# Side chains at an antibody interface with a YopX domain protein

A tryptophan, set in a loop beside a glutamate and an asparagine, marks the site studied here on a YopX protein domain-containing protein from Bacteroidota. The binder was an antibody Fv. All structures and all shifts in binding described below were computed, not measured.

Target: MTPRFKVDFNEWLEDDIVLFSQSDVRKDVYGNEHFLTEGLRIEICEIDYDEAGNRDDLWASGYVTVCNIPNFAYVKWCCKIDNKEVKHIGKAAY

Starting antibody: VH: QVQLQQSGPRLVRPSQTLSLTCAISGDSIDSPFIYWSWIRQSPSRGLEWLGRTGLRLYRTDDYAVSVKSRITVNPDTSRNQFTLQLNSVTPEDTALYYCARDVNSPVQQEKYLDYWGQGTLVTVSS VL: QSALTQPASVSGSPGQSITISCTGTSSDVEYLDYVSWYQQHPDKAPKVLLYEVSKRPSGVSSRFSGSKSGNTASLTISGLQAEDQADYHCSSYPSTHRLVFGGGTKLTVL

The two are predicted to dock like this:
């Protein structure tokens, strides 16, 4: 099962990179800790709502990679999003 | 030690703009993973978050749905302060207004308001 | 937007334990993953007691503890003391861009 993590998609860099972690360990949406390594397959999501108050979560799949982005040296790990594609998935099943 | 000092007028007439300032000492308005929030409190509604501003890759402003058509939160980097502007006020906007430092790091998974200003009671009345 | 519901008041005697509830909507329990609790004495700004349901900032007494079950988060104050008489507010983040507060609970220590 690919682990899923909450992120802030406003931390989306120019192409398909989302800031992911300052450390080598991160908890998934179920509270399980994962040791982060280059190439680890992950899903990222952000819980959100539309104007009517319905769930309108954002979701992407991708992999963990070292952030080599100027001005973000304090963030070690990023997520590289598959196909530059972020989806709206309503209320995600967990 | 972080301190938030509020200033601004305490009486505003209906239909005008409410404007408050929060000065920051002991931290920077541009600190990573920090947002700067405005909250208000009234006897009938309790605490109500209004909005915030923060700098990440881009300046990010988030506003409560109930006020988002009327609110602006503006940073002033040169003075290390931020302002609340609430347009077209009515007597329902009468409240005690607070600014607060909003720790909000999805990367670190920390979210809470750790330092608050002293509060400014604003009355909206003719 | 989601709402958080708290009882208007609770009371207890010195030395007792009391619990204050904070209930979200019945259909969306994820609201409560980032519940924080704030204590507010009269004429003072709120002060954070707990964040992320149960985490305690440095300097906050271990008498304050938190938990979550279903769509309800709880603040428990053990060994109740006179200075615990205050208003208590819960809050959460329905999304990374929104913060909401509960209606507040007045605690009276008798």
């Amino acid at each position: 099962m690919t682990p899923r993590f909450k992120v802030d998609f406003n931390e989306w860099l120019e192409d398909d990179i989302v800031l992911f972690s300052q450390s080598d360990v991160r908890k998934d949406v179920y509270g399980n800790e994962h040791f982060l390594t280059e190439g680890l397959r992950i899903e990222i999501c952000e819980i959100d709502y539309d104007e009517a108050g319905n769930r309108d979560d954002l979701w992407a799949s991708g992999y963990v990679t070292v952030c080599n982005i100027p001005n973000f040296a304090y963030v070690k790990w990023c997520c590289k999003i598959d196909n530059k594609e972020v989806k709206h998935i309503g209320k995600a099943a967990y | 030690q972080v301190q938030l000092q509020q200033s601004g007028p305490r009486l505003v007439r209906p239909s005008q703009t409410l404007s408050l300032t929060c000065a920051i000492s002991g931290d920077s308005i541009d600190s990573p993973f920090i947002y700067w929030s405005w909250i208000r409190q009234s006897p009938s509604r309790g605490l109500e978050w209004l909005g915030r501003t923060g700098l990440r890759l881009y300046r990010t402003d988030d506003y409560a749905v109930s006020v988002k058509s009327r609110i602006t939160v503006n940073p002033d980097t040169s003075r290390n302060q931020f302002t609340l502007q609430l347009n077209s006020v009515t007597p329902e906007d009468t409240a005690l207004y607070y600014c607060a430092r909003d720790v909000n790091s999805p990367v670190q998974q920390e979210k809470y308001l750790d330092y608050w200003g002293q509060g400014t009671l604003v009355t909206v009345s003719s | 937007q989601s709402a958080l519901t708290q009882p208007a008041s609770v009371s207890g005697s010195p030395g007792q334990s009391i619990t204050i509830s904070c209930t979200g909507t019945s259909s969306d329990v994820e609201y409560l993953d980032y519940v924080s609790w704030y204590q507010q004495h009269p004429d003072k700004a709120p002060k954070v007691l707990l964040y992320e349901v149960s985490k305690r900032p440095s300097g906050v007494s271990s008498r304050f503890s938190g938990s979550k079950s279903g769509n309800t988060a709880s603040l428990t104050i053990s060994g109740l003391q006179a200075e615990d008489q205050a208003d208590y507010h819960c809050s959460s983040y329905p999304s990374t861009h929104r913060l909401v507060f509960g209606g507040g609970t007045k605690l009276t220590v008798l």

Numbering runs sequentially along each chain and follows no antibody scheme. Antibody residues are labelled heavy or light, and all others belong to the target. Each variant was built on the current lead, the best design up to that point, and compared with it.

## The heavy chain around E11 and W12

The first variant combined heavy R56F in CDR-H2 with heavy Q108L in CDR-H3. The arginine had formed a salt bridge with E11, and the glutamine had hydrogen-bonded to Q22. The binder with both changes was predicted to outbind the starting antibody by a wide margin and became the current lead. Heavy F56 lay against L19 and F72, while heavy L108 still touched Q22 without the hydrogen bond. Burying nonpolar surface probably outweighed the lost polar bonds, though neither change was tested alone.

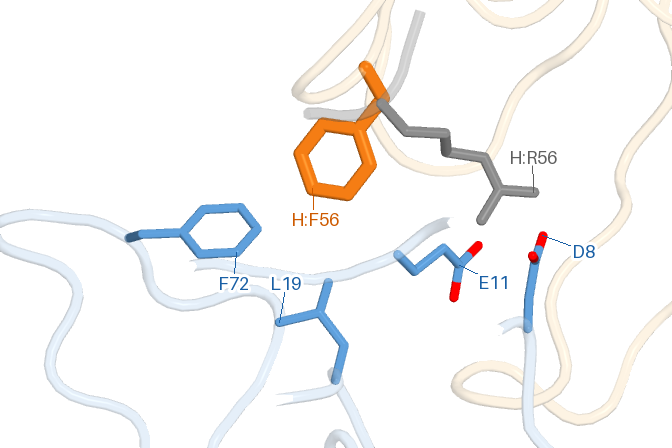
Heavy R56F is shown with D8, E11, L19 and F72, with the old side chain gray, the new one orange and target residues blue. Here and below, any dashes link polar atoms that lie close in one sampled model; the text follows the consensus of the predictions, so the two can differ.

Next came heavy P32K, heavy L57Y and heavy V107L. The proline had rested on Y74, the leucine on E11, and the valine among L19, F20, S21 and V75. This variant was predicted to bind far worse. The antibody shifted, and although heavy L107 gained backbone hydrogen bonds to E11 and Q22, heavy K32 left Y74 and heavy F56 lost L19 and F72. Disrupting that nonpolar patch may have been the main cost.

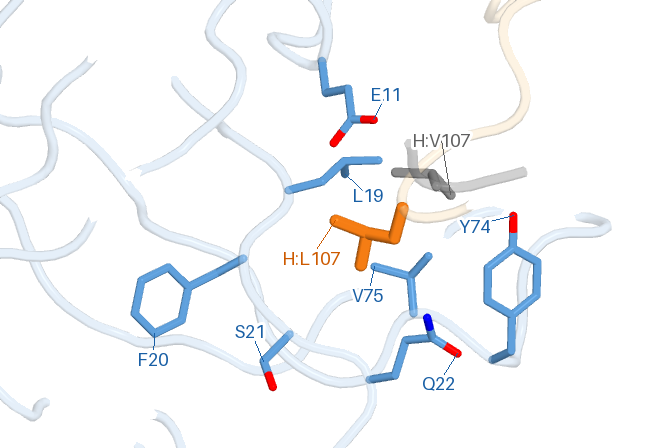
Heavy V107L is shown with E11, L19, F20, S21, Q22, Y74 and V75, with the old binder laid onto the new pose.

Heavy Y58F removed the hydroxyl from a CDR-H2 tyrosine that had only grazed N10 and W12. Predicted affinity stood below that of the current lead. The phenylalanine did settle against W12, so the loss suggests that a polar group is useful beside this loop.

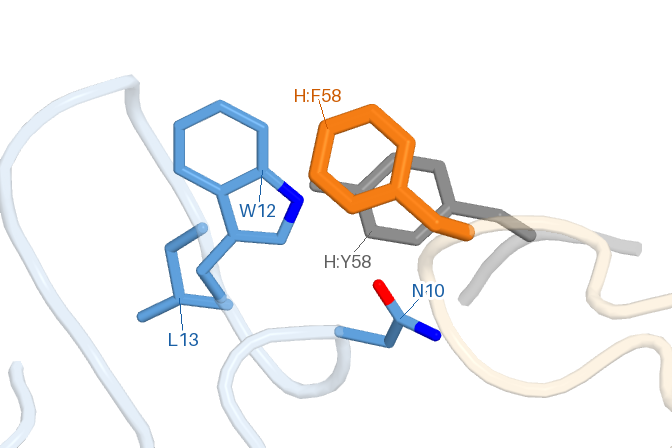
Heavy Y58F is shown with N10, W12 and L13.

## Both chains along the charged surface

Heavy Y35H, heavy S105N and light P94L were tried together. The tyrosine had hydrogen-bonded to D8 and the serine to E11, while the proline had brushed I47 and Y49. The changes made modelled binding much weaker. Both hydrogen bonds vanished, and light L94 remained as peripheral as the proline. Hydroxyls make good donors to carboxylates, so their loss is the likeliest cause, although it was not isolated.

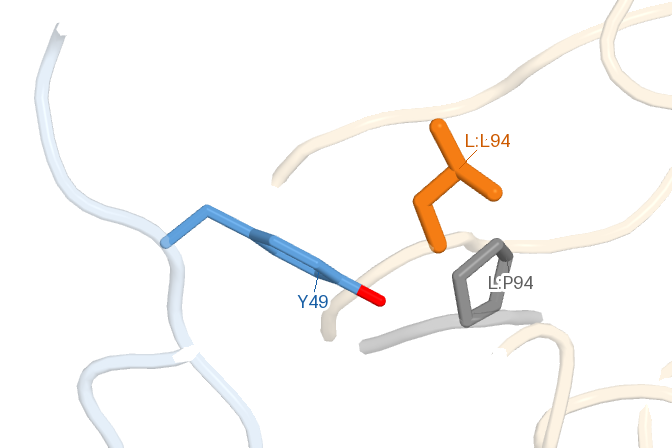
Light P94L is shown with Y49.

Heavy P32L was paired with light E30W. The proline had touched Y74, and the CDR-L1 glutamate had met I47 and target Y94 while forming a salt bridge with R55. The computed outcome was a less stable complex. Heavy L32 added F72 and light W30 added K6 and V29, but the salt bridge disappeared and heavy F56 came off L19 and F72. The added bulk apparently failed to repay those losses.

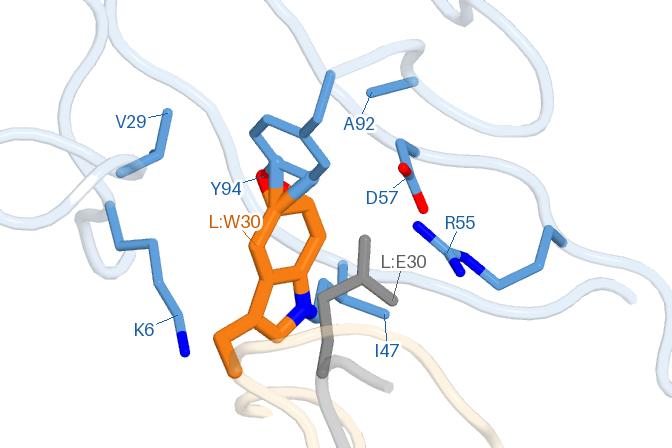
Light E30W is shown with target K6, V29, I47, R55, D57, A92 and Y94.

Light T96S trimmed a methyl group from a CDR-L3 threonine that had touched D8 and hydrogen-bonded to E46. The binder with this change roughly matched the current lead in predicted affinity and was not carried forward. Serine kept both interactions, suggesting that the hydroxyl mattered more than the methyl.

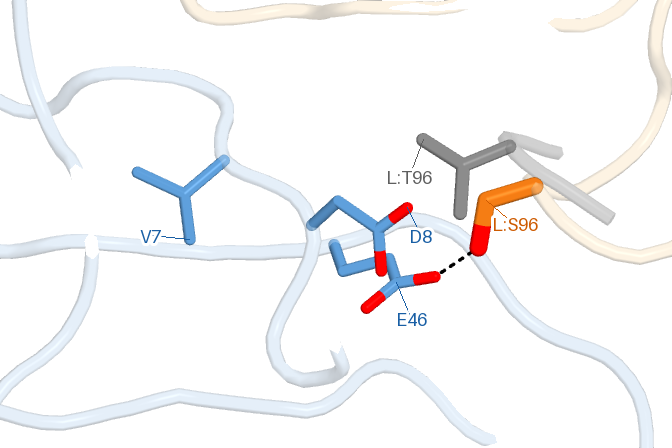
Light T96S is shown with V7, D8 and E46.

Light P94V replaced the proline at the fringe of I47 and Y49. The variant was expected to bind about equally well, and the proline was retained. Valine made the same faint contacts, so this position seemed to tolerate a small nonpolar substitute.

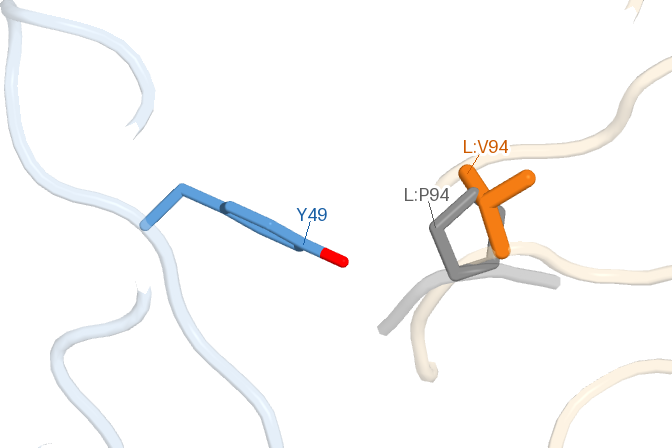
Light P94V is shown with Y49.

Heavy P32F, heavy V107F and light D33Y introduced aromatic rings. The proline had touched Y74, the valine had sat among L19, F20, S21 and V75, and the aspartate had formed a salt bridge with K6. Computed affinity fell far below that of the current lead. The antibody could not be placed reliably on the target, so the new contacts are unknown. Crowding and the removal of a charge partner for K6 are only possibilities.

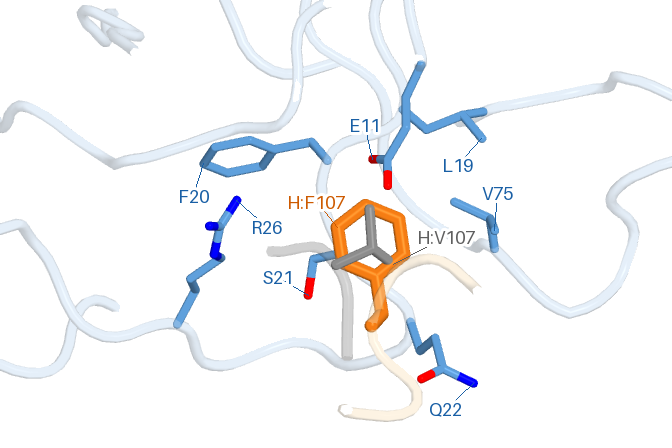
Heavy V107F is shown with E11, L19, F20, S21, Q22, R26 and V75.

Light S95L enlarged a CDR-L3 serine that had skimmed I47, D48 and Y49. It made predicted binding weaker. The leucine reached V29 and target Y94 in a shifted pose, where light D28 lost its salt bridge to R55 and heavy P32 left Y74. Accommodating the larger side chain probably pulled other contacts out of register.

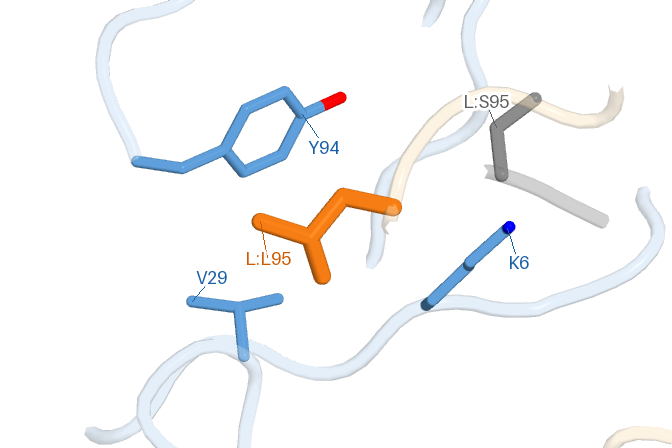
Light S95L is shown with target K6, V29 and Y94, with the old binder laid onto the new pose.

## CDR-H2 and CDR-H3 from K6 to W12

Heavy N104H altered a CDR-H3 asparagine in marginal contact with E11. The change was predicted to destabilize the complex. Histidine scarcely reached D8 and E11, while elsewhere heavy P32 and heavy F33 gained F72 and light H97 lost N10. These contacts do not clearly explain the result.

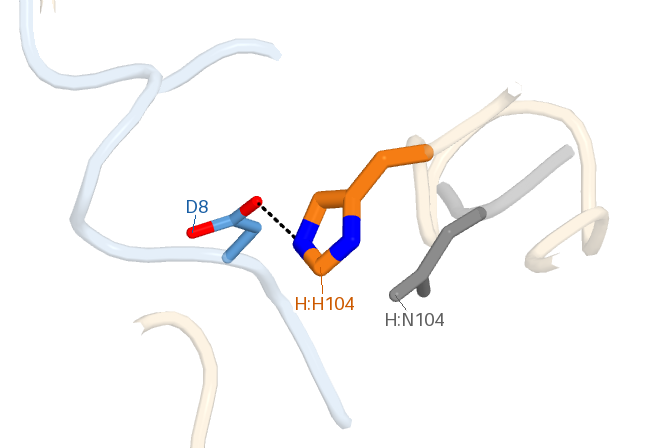
Heavy N104H is shown with D8.

Heavy L57P, heavy Q109G and light R98I came as a set. The leucine had touched E11, the glutamine had grazed V25, R26 and K27, and the arginine had lain against Y49. This binder was predicted to underperform the current lead. Heavy P57 met N10 and E11, but heavy G109 and light I98 held no lasting contact. Lost packing could be responsible, as could the effects of proline and glycine on loop shape.

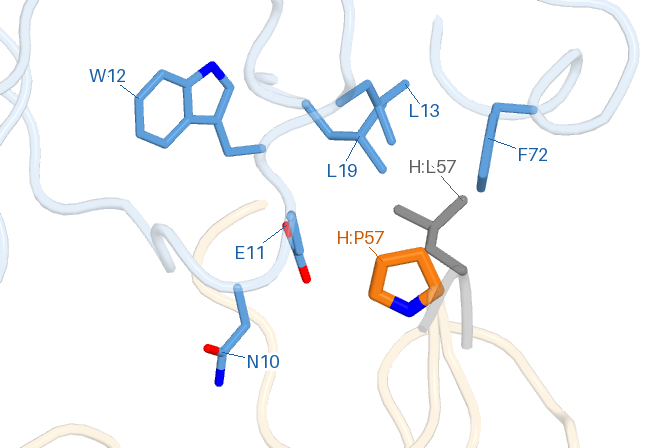
Heavy L57P is shown with N10, E11, W12, L13, L19 and F72.

Heavy P106E placed an acid in CDR-H3 where proline had rested on K6, V7 and D8. The variant was predicted to bind better and became the current lead. Glutamate stayed against K6 and V7 and added a salt bridge to K6. That charge pair probably supplied the gain, even though light T96 lost its hydrogen bond to E46 in this model.

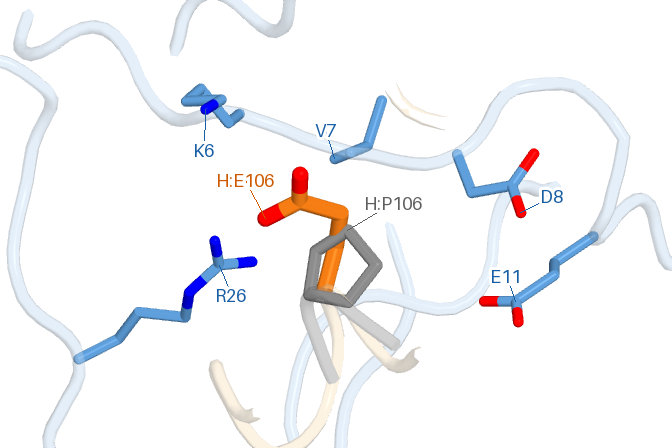
Heavy P106E is shown with K6, V7, D8, E11 and R26.

Heavy Y58R was combined with light S27T and light K55T. In the current lead, the tyrosine hydrogen-bonded to the backbone of W12, and neither light residue had a steady target contact. Modelled affinity rose above that of the current lead, and all three changes were carried forward. Heavy R58 lay along W12 and hydrogen-bonded to the backbones of N10 and W12. A loop that favors hydrogen-bond donors would explain both this result and the earlier one with phenylalanine, although the light changes, still out of contact, may have contributed.

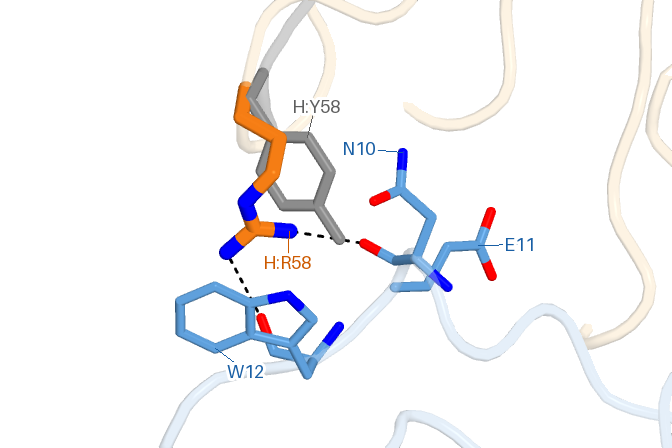
Heavy Y58R is shown with N10, E11 and W12.

## The CDR-L3 rim and the heavy loops

Heavy T60Q and light P94Y enlarged two rim residues, a threonine just within reach of N10 and the proline near I47 and Y49. Together they made computed binding weaker. Heavy Q60 engaged N10 and light Y94 engaged Y49, but heavy E106 lost its salt bridge to K6. The new contacts may have been worth less than that charge pair.

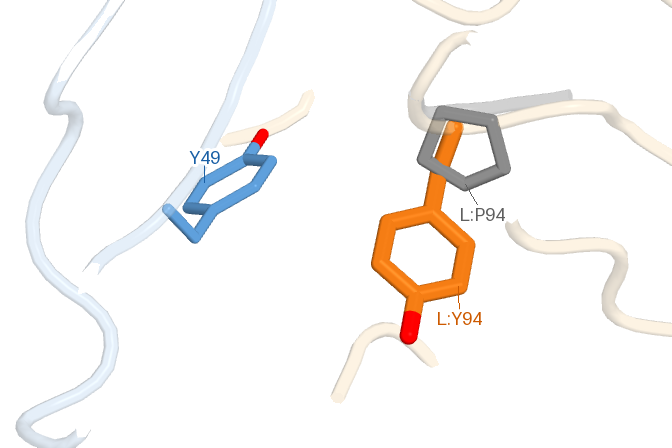
Light P94Y is shown with Y49.

Heavy T60I and light S95M put nonpolar side chains where threonine had brushed N10 and serine had brushed I47 and D48. The predicted outcome was a destabilized complex. Isoleucine packed against N10 and methionine against D48 and Y49. The bridge from heavy E106 to K6 was again missing, which suggests a similar trade.

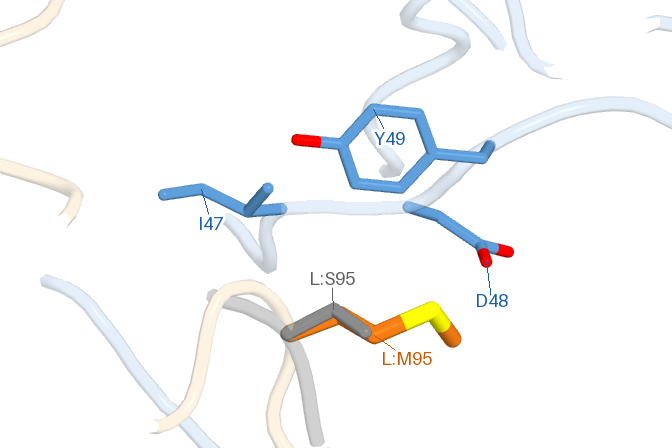
Light S95M is shown with I47, D48 and Y49.

Heavy V107M was joined by light S95Y. The valine had nestled among L19, F20, S21, Q22 and V75, while the serine had hardly met I47 and D48. The binder with this pair fell short of the current lead in predicted affinity. Methionine kept the valine's partners and tyrosine covered D48 and Y49, but heavy E106 lost a backbone hydrogen bond to R26. Extra bulk may have nudged CDR-H3, and either change could have been responsible.

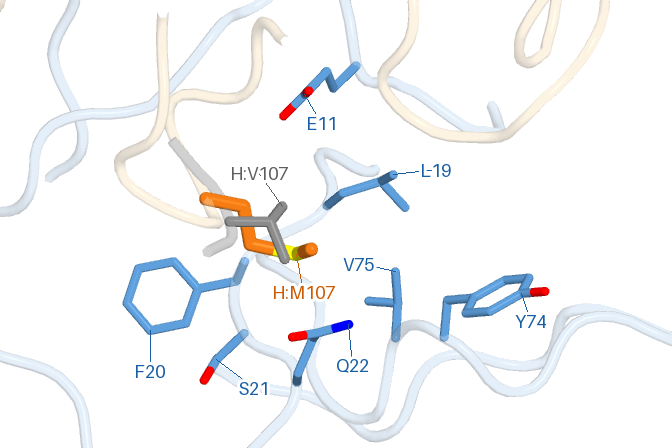
Heavy V107M is shown with E11, L19, F20, S21, Q22, Y74 and V75.

Heavy E106K reversed the charge of the glutamate that had touched V7, paired with K6 and made a backbone hydrogen bond to R26. This variant was predicted to bind worse. Lysine contacted K6, V7 and D8 and gained a backbone hydrogen bond to E11, but it lacked the salt bridge and sat near the positive R26. The pose shifted, and heavy F56 left L19. Read alongside the proline and glutamate results, this points to a preference for negative charge here.

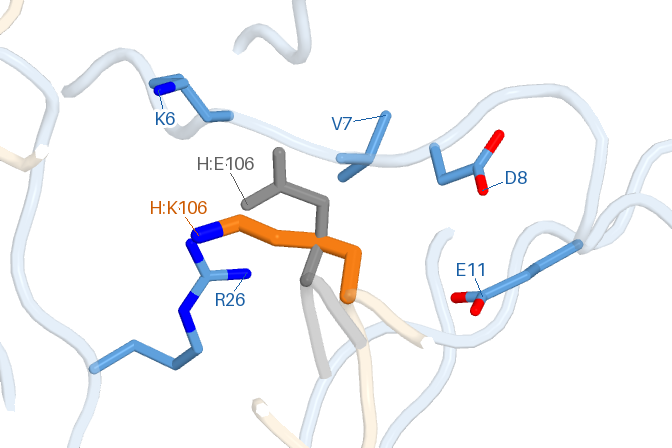
Heavy E106K is shown with K6, V7, D8, E11 and R26.

## The whole interface

The best design overall carried heavy R56F, heavy Y58R, heavy P106E, heavy Q108L, light S27T and light K55T. It was predicted to bind far better than the starting antibody, and its interface was modelled with confidence.

Final antibody: VH: QVQLQQSGPRLVRPSQTLSLTCAISGDSIDSPFIYWSWIRQSPSRGLEWLGRTGLFLRRTDDYAVSVKSRITVNPDTSRNQFTLQLNSVTPEDTALYYCARDVNSEVLQEKYLDYWGQGTLVTVSS VL: QSALTQPASVSGSPGQSITISCTGTSTDVEYLDYVSWYQQHPDKAPKVLLYEVSTRPSGVSSRFSGSKSGNTASLTISGLQAEDQADYHCSSYPSTHRLVFGGGTKLTVL

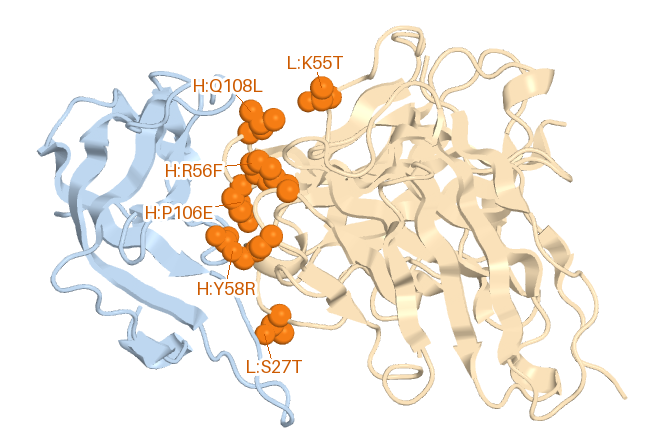
The final complex is shown with the target pale blue, the binder pale orange and the side chains that differ from the start as orange spheres.

On the heavy chain, the predictions favor nonpolar cover for the target's L19, F72, Y74 and V75, supplied by an aromatic ring at heavy 56, a compact valine at heavy 107, and heavy P32 and heavy F33. They favor an acid at heavy 106, beside K6 and R26, which is the preference best supported by single changes. They also lean toward a hydrogen-bond donor such as arginine at heavy 58, facing the backbone of N10 and W12, and accept leucine at heavy 108 against Q22.

On the light chain, the favored design keeps its CDR-L1 acids, with light D28 pairing with R55 and K91, light E30 with R55, and light D33 with K6. A small hydroxyl side chain at light 96 suits E46.

The predictions disfavor positive charge at heavy 106, phenylalanine at heavy 58, histidine at heavy 104 and bulk at light 95. Larger residues at heavy 32, heavy 60 and heavy 107, and loss of the hydroxyls at heavy 35 and heavy 105, also fared poorly, though only in combined changes. Against this target, added contact at the rim was generally not predicted to pay when it displaced an existing salt bridge or nonpolar contact.